The target is a betaproteobacterial protein of the electron transfer flavoprotein subunit alpha/FixB family, possibly a single domain of it.

Target sequence: MKHILVIAKHNQAEALRVAAGLTLLNDAVRVIVPGPLAQTPAVTEQTEVLDFAEVPCEELADAPAPAAVIATAILESQVLYVI

The starting design, a 94-residue minibinder: GGTKVVEAKSPVDPEEAFDIVKQLFKKLRKDYDEDLILKQNIRVGNKVLIYEFIITKEEVTIIVKDKNGKELKRETVKSVKELEEFFEKLAKNN

A model of the two together, with the target as the first chain:
């Protein structure tokens, strides 16, 4: 079991889709979204997939120190995706 | 202690790489009991090269490798300011 962190920075729909797919290999996947989640059908569809797959998804739009949260998350992981 | 390895599977641009490495360096300086190796592909213009960052409490060693893992360049910086200067030069050379 690998701990995989996906950071949805540039293309939220693609990042969320990749995160959902990574769960198929018995790995522990978590998602961090630095900005607010977009209210588009493509993003909403993928958040529903992640909820079904029980993938933690943390939105940092209002966090006081988002970079520090990301750094801690990286240190807790073994594989990193920034998408 | 020990050494933790994190593999970044997607390329980033130099500004994003700086943000990541800077925050990891600051975190390790405070209270972390491990050294960290971050393997990160960085896109500079049309090229993507493999970077290894060996991050300790005291310094960051930056190793540039080709696709076969051959070391092309090595540099050590000892402050966040020197790290910033490294990435500013990297971004301007694309």
């Amino acid at each position: 079991m690998k701990h995989i962190l996906v950071i949805a920075k540039h293309n939220q729909a693609e990042a969320l889709r990749v995160a959902a797919g990574l769960t198929l290999l018995n790995d522990a996947v978590r998602v961090i979204v630095p900005g607010p989640l977009a209210q588009t059908p493509a993003v909403t569809e993928q958040t529903e997939v992640l909820d079904f797959a029980e993938v933690p998804c943390e939105e940092l739009a209002d966090a006081p120190a988002p970079a520090a949260v990301i750094a801690t998350a990286i240190l807790e992981s073994q594989v990193l995706y920034v998408i | 202690g020990g050494t933790k390895v994190v593999e970044a599977k997607s390329p980033v641009d130099p500004e994003e790489a700086f943000d990541i490495v800077k925050q990891l360096f600051k975190k390790l300086r405070k209270d972390y009991d491990e050294d960290l190796i971050l393997k990160q592909n960085i896109r500079v213009g049309n090229k993507v090269l493999i970077y290894e960052f060996i991050i300790t409490k005291e310094e960051v060693t930056i190793i540039v490798k080709d696709k076969n893992g051959k070391e092309l360049k090595r540099e050590t910086v000892k402050s966040v300011k020197e790290l910033e200067e490294f990435f500013e030069k990297l971004a301007k050379n694309n």

The site on the target comprises a helix running through A67, A71, I74 and L75, the strand that follows it from V79 to V82, and a nearby patch formed by I7, K9 and H10. All structures here are computed rather than measured, as is every verdict on whether an edit strengthens, weakens or preserves binding. Each variant is made from the best design so far, called the reference, and compared with it. Edits always refer to binder residues.

Q: Is the K9→N variant a gain, a loss or neutral for binding?

A: A predicted loss. Binder K9 sits in a loop, lies against target V79 and Y81, and shares a backbone hydrogen bond with target L80. Asparagine keeps all of these, so the contacts do not explain the decline.

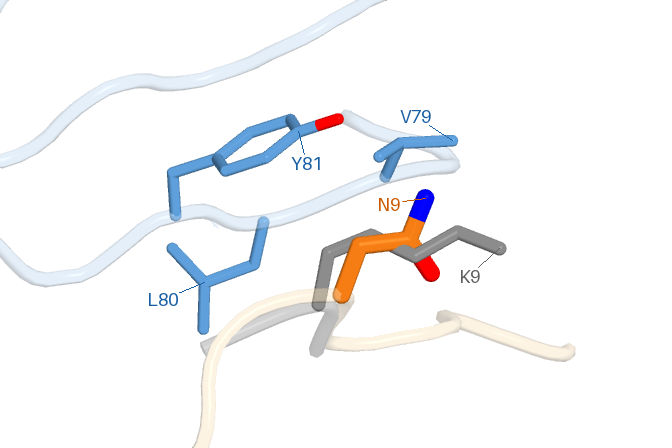
K9→N beside target V79, L80 and Y81, with the old side chain in gray, the new one in orange and target residues in blue. In every panel, a dashed line is a polar contact in that particular model; some don't hold up in repeat predictions, and the text doesn't count them.

Q: I'm tempted to drop E16→D from the panel. Would I miss a better binder?

A: Yes, keep it; it is predicted to bind better. In the binder's first helix, aspartate preserves glutamate's salt bridge to target K9 and hydrogen bond to target H10. Binder D19 now forms a salt bridge with that lysine too, perhaps because the shorter side chain lets both acids approach it. This variant becomes the reference.

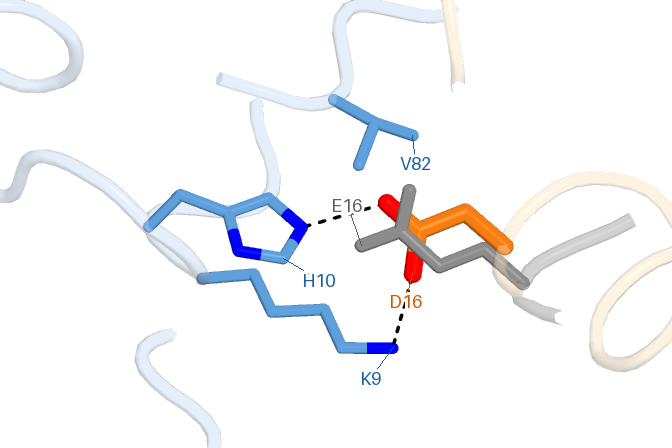
E16→D with target K9, H10 and V82.

Q: Would you estimate that D19→W improves, impairs or maintains binding?

A: It likely impairs binding, according to the prediction. Tryptophan reaches from the first helix to target I7, K9 and I70, and binder I20 meets target L80, but the salt bridge at position 19 disappears. The added packing apparently cannot repay the lost charge pair.

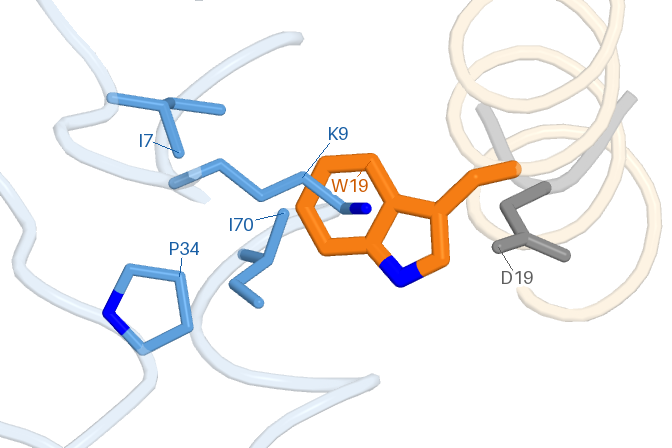
D19→W among target I7, K9, P34 and I70.

Q: How does the K4→R variant bind compared with the reference?

A: Far more weakly, in the model. Lysine, on the binder's first strand, rests against target L75 and hydrogen-bonds to the backbone of L75 and S77. Arginine retains only the bond to L75, and binder K27 loses its contact with that leucine. Since the charge is unchanged, the shape of lysine's tip probably matters.

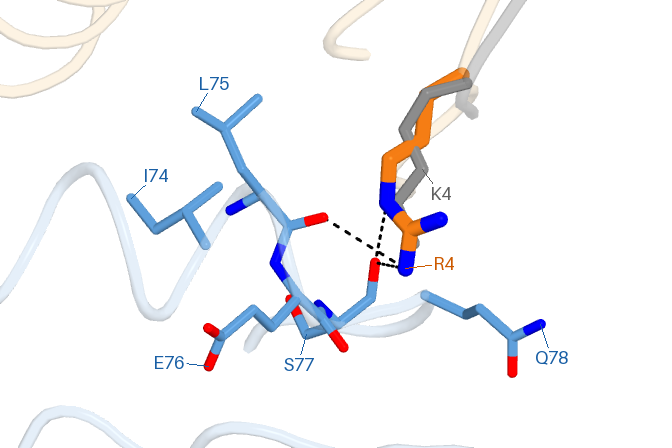
K4→R alongside target residues I74 to Q78.

Q: My colleague thinks the variant with D19→Y and K27→M binds more poorly than the reference. Is that true?

A: Yes, predicted binding is much poorer. Both edits lie in the first helix. Tyrosine trades the salt bridge for packing against target K9 and I70, while methionine gives up a hydrogen bond to target T72 and touches A71 as well as L75. Either polar loss could contribute, and this variant cannot separate them.

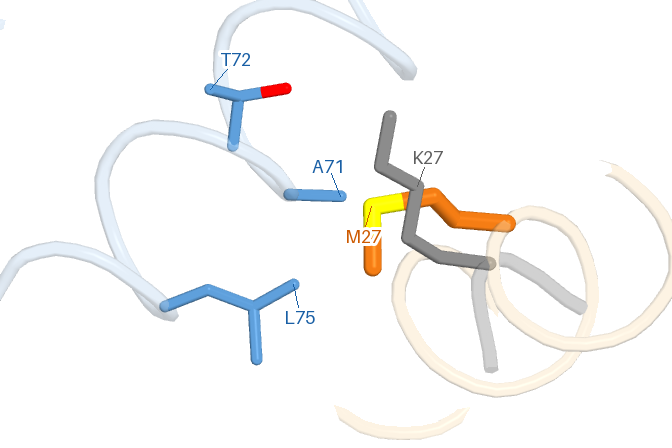
K27→M facing target A71, T72 and L75.

Q: How would you label L36→D: gain, loss or neutral?

A: A large predicted loss. Position 36, on the binder's second strand, touches target L75 before and after, and binder I20 gains contact with target I74. The likely cost is placing a charged group, which prefers water, against a nonpolar leucine.

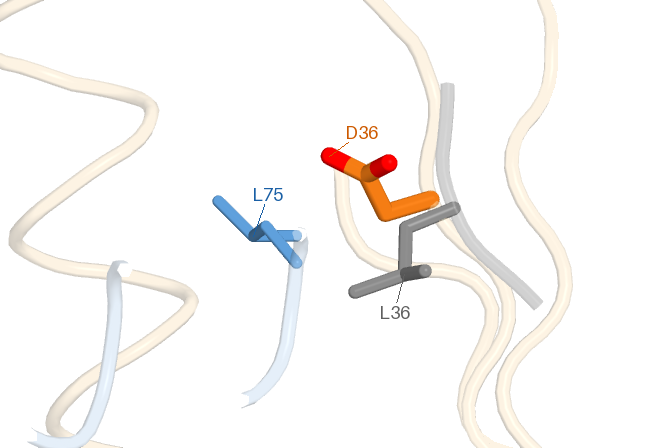
L36→D next to target L75.

Q: If I leave V12→W out of the panel, do I lose a better binder?

A: No, drop it; computed binding falls sharply. The binder's loop valine touches target V82, and tryptophan reaches I7 as well. However, the binder shifts, and its E7 loses the backbone hydrogen bonds to target Q78 and L80. The ring seems too bulky to fit without disturbing the paired strands.

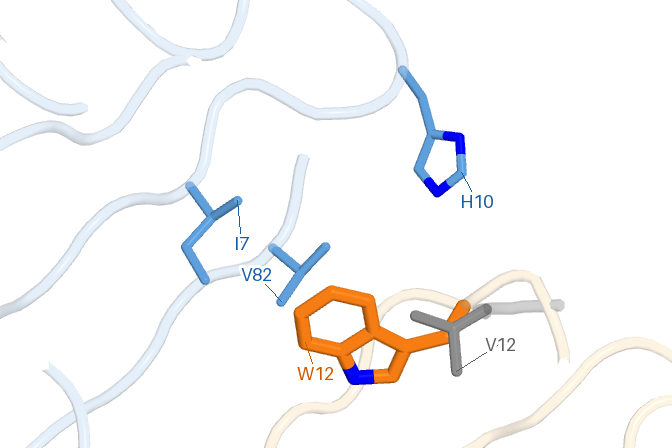
V12→W near target I7, H10 and V82, with the old binder laid onto the new pose.

Q: Should we expect L36→K to improve, impair or maintain binding?

A: It is expected to impair it. Lysine still touches target L75, but binder K4 loses its hydrogen bond to the backbone of target S77. Both charges have now fared worse than leucine here. Lysine may cost less than aspartate because its long hydrocarbon stem offers some nonpolar surface.

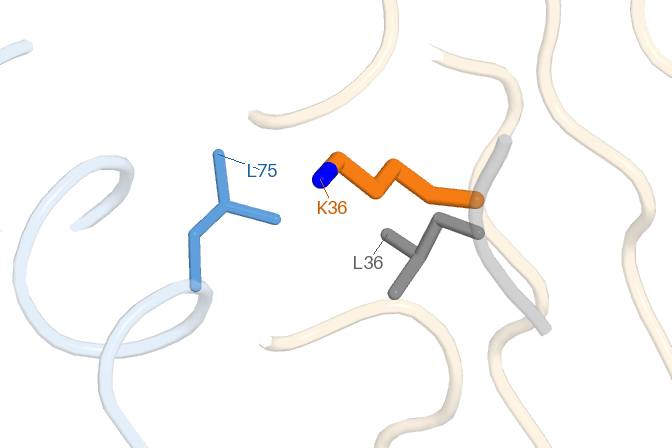
L36→K against target L75.

Q: Compared with the reference, how well does the K4→L variant hold the target?

A: It is predicted to bind more weakly. Leucine only grazes target L75, and its side chain cannot donate the hydrogen bonds that lysine makes to the backbone of L75 and S77. Helix ends expose carbonyl oxygens, which plausibly explains the preference for lysine's amino group.

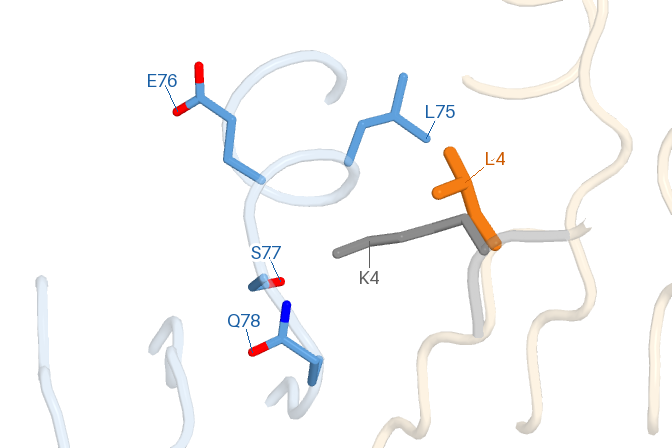
K4→L beside target L75, E76, S77 and Q78.

Q: A colleague suspects that D19→P weakens binding. Do you agree?

A: Yes, and the predicted drop is large. The salt bridge to target K9 goes, and proline makes no lasting contact in its place. Lacking a backbone amide hydrogen, it may also distort the binder's first helix.

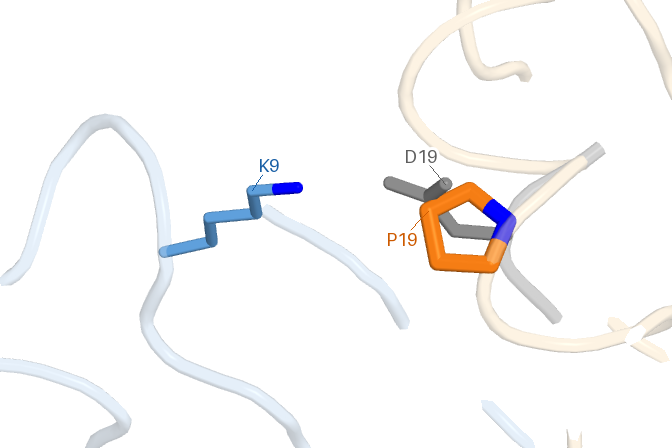
D19→P with target K9.

Q: Taken together, are K4→E and E7→M a gain, a loss or neutral?

A: A large computed loss. In the reference, these first-strand residues hydrogen-bond to the target backbone, K4 at L75 and S77, and E7 at Q78 and L80. The variant cannot be placed reliably on the target, so its contacts are unknown. Glutamate would be a poor partner for carbonyl oxygens, but neither edit can be blamed alone.

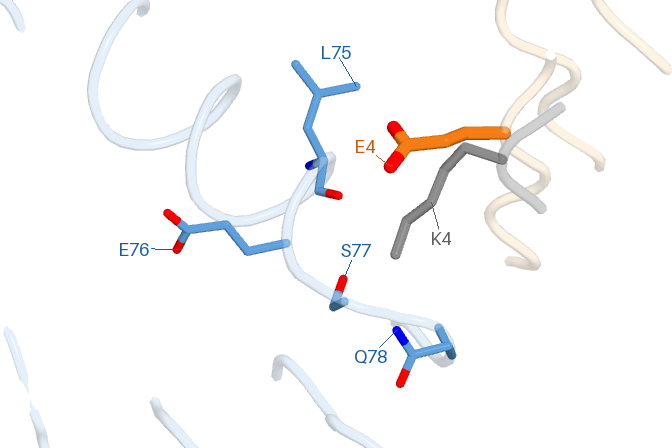
K4→E with target residues L75 to Q78.

Q: Suppose I skip L36→F. Would I overlook a better binder?

A: No, its predicted binding declines. Phenylalanine touches target I74 in addition to L75, but binder K4 loses its hydrogen bond to the L75 backbone. Being nonpolar is apparently not enough, and the larger ring may crowd this corner of the interface.

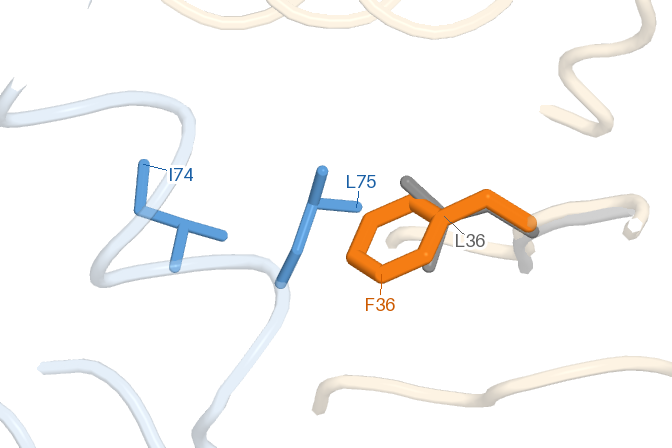
L36→F beside target I74 and L75.

Q: What is your estimate for V6→L: improved, impaired or maintained binding?

A: Impaired, by prediction. Valine on the first strand contacts target I74, and leucine extends to Q78 and V79 as well. These extra contacts do not explain the decline. One possibility is that valine, branched close to the backbone, better supports a strand.

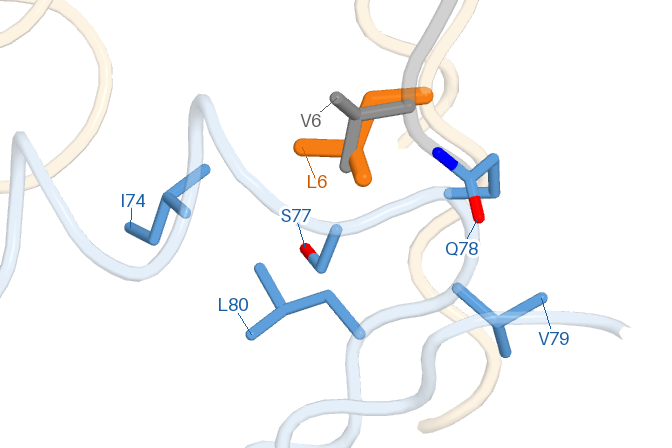
V6→L near target I74, Q78 and V79.

Q: How would you describe the binding of K9→S relative to the reference?

A: Much weaker, as modelled. Serine keeps the backbone hydrogen bond to target L80 and the contact with Y81, but no longer reaches V79. Asparagine kept that contact and suffered less, which suggests that this loop position benefits from a side chain long enough to span both V79 and Y81.

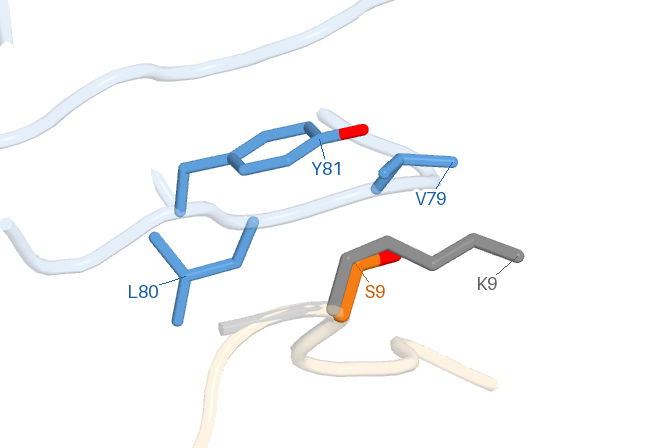
K9→S alongside target V79, L80 and Y81.

Q: Is my colleague correct that combining V5→A with E7→S gives a poorer binder?

A: Yes, the prediction agrees. Binder position 5 only brushes target S77 and Q78 either way, and serine 7 retains the backbone bonds to target Q78 and L80. The contacts offer no explanation, though the pair of edits might make the first strand less stable.

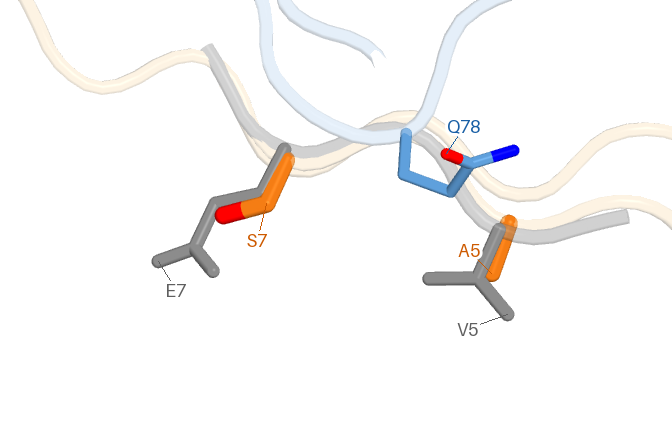
V5→A and E7→S with target Q78.

Q: Does the variant with P11→V and L36→V count as a gain, a loss or neutral?

A: A predicted gain. The loop proline skims target V82, whereas valine 11 has no persistent target contact. Valine 36 keeps leucine's contact with target L75 using a smaller nonpolar side chain. A more relaxed loop or a neater fit could be responsible, but the contacts do not say which. Both edits pass into the new reference.

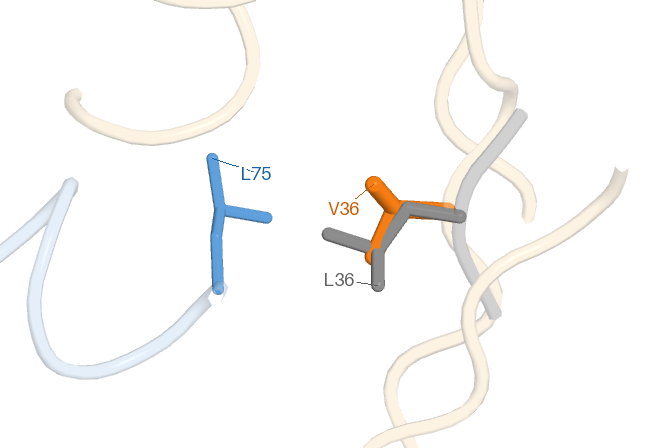
L36→V next to target L75.

Q: I'm inclined to set E7→D aside. Would that cost me a better binder?

A: No, it is predicted to bind about the same. This first-strand residue bonds to target Q78 and L80 through its backbone, so shortening the acidic side chain plausibly matters little. The reference keeps E7.

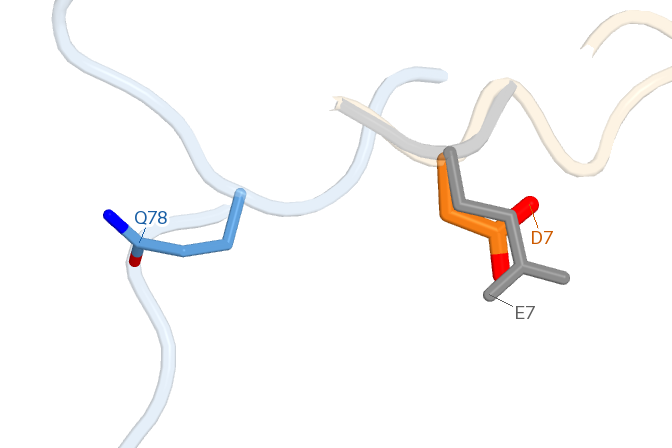
E7→D beside target Q78.

Q: Would K9→F together with V36→E improve, impair or maintain binding?

A: The pair is predicted to impair it severely. In the reference, binder K9 lies across target V79 and Y81, and binder V36 touches target L75. No dependable bound arrangement emerges for the variant. An acid at position 36 recalls the poor result with aspartate, but phenylalanine may contribute too.

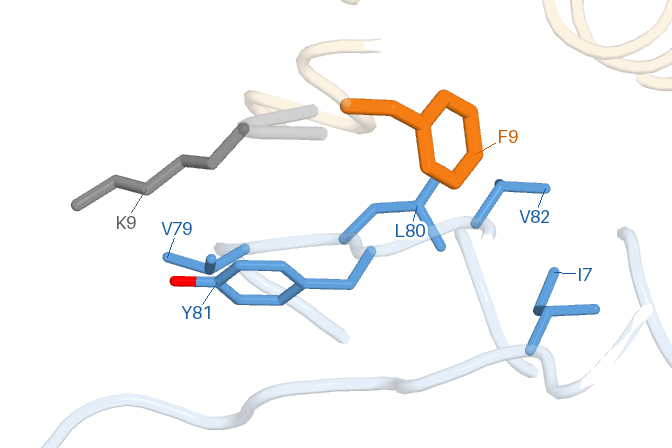
K9→F near target V79, L80 and Y81, with the variant laid onto the earlier design's pose.

Q: How does binding by the Q23→A variant compare with the reference?

A: It is predicted to be tighter. Alanine keeps glutamine's contact with target A67, while binder I20 gains contact with target I74 and binder Y32 leaves target L75. Small and favorable to helices, alanine may let the first helix settle more snugly against the target. The edit is kept.

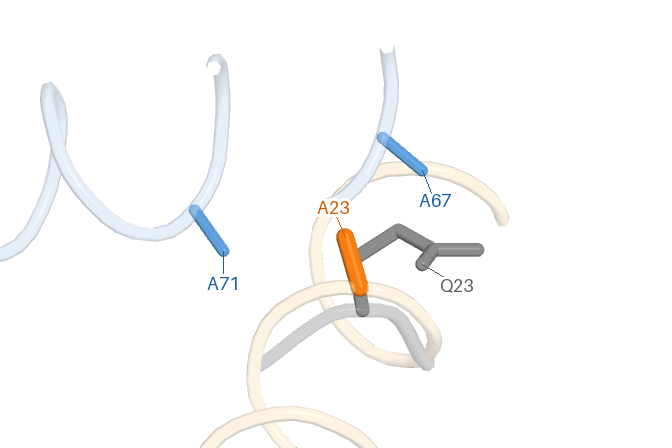
Q23→A facing target A67 and A71.

The best design overall carries P11→V, E16→D, Q23→A and L36→V. It is predicted to bind far better than the starting design, and its interface is modelled with confidence.

Final sequence: GGTKVVEAKSVVDPEDAFDIVKALFKKLRKDYDEDVILKQNIRVGNKVLIYEFIITKEEVTIIVKDKNGKELKRETVKSVKELEEFFEKLAKNN

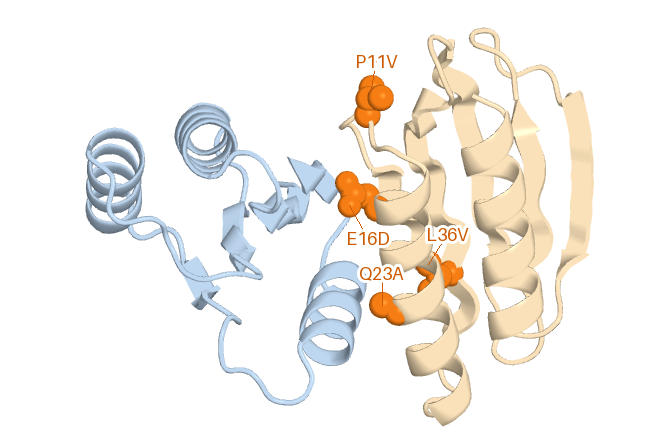
The final complex, with the target in pale blue, the binder in pale orange and side chains that differ from the start as orange spheres.

The predictions favor a binder that pairs a strand with target Q78 to V82 and lays a helix against the target's helix. Backbone hydrogen bonds from binder positions 7 and 9 hold the pairing, and either glutamate or aspartate serves at 7. Along this stretch, the preferred side chains are lysine at 4 to bond with the backbone of target L75 and S77, lysine at 9 to span target V79 and Y81, and compact valines at 6 and 12.

On the binder's helix, the predictions favor aspartates at 16 and 19 around target K9, and alanine at 23 opposite target A67. Binder I20 and L24 provide nonpolar packing and K27 hydrogen-bonds to target T72, although none of these was edited alone. Binder position 36, near target L75, does best with a modest aliphatic residue such as leucine or valine.

The edits to avoid are those that put charge or an aromatic ring at 36, add bulk at 6 or 12, replace the lysines at 4 and 9, or exchange the acid at 19 for an aromatic residue or proline. In these models, extra packing does not make up for a lost salt bridge or a lost hydrogen bond to the target's backbone.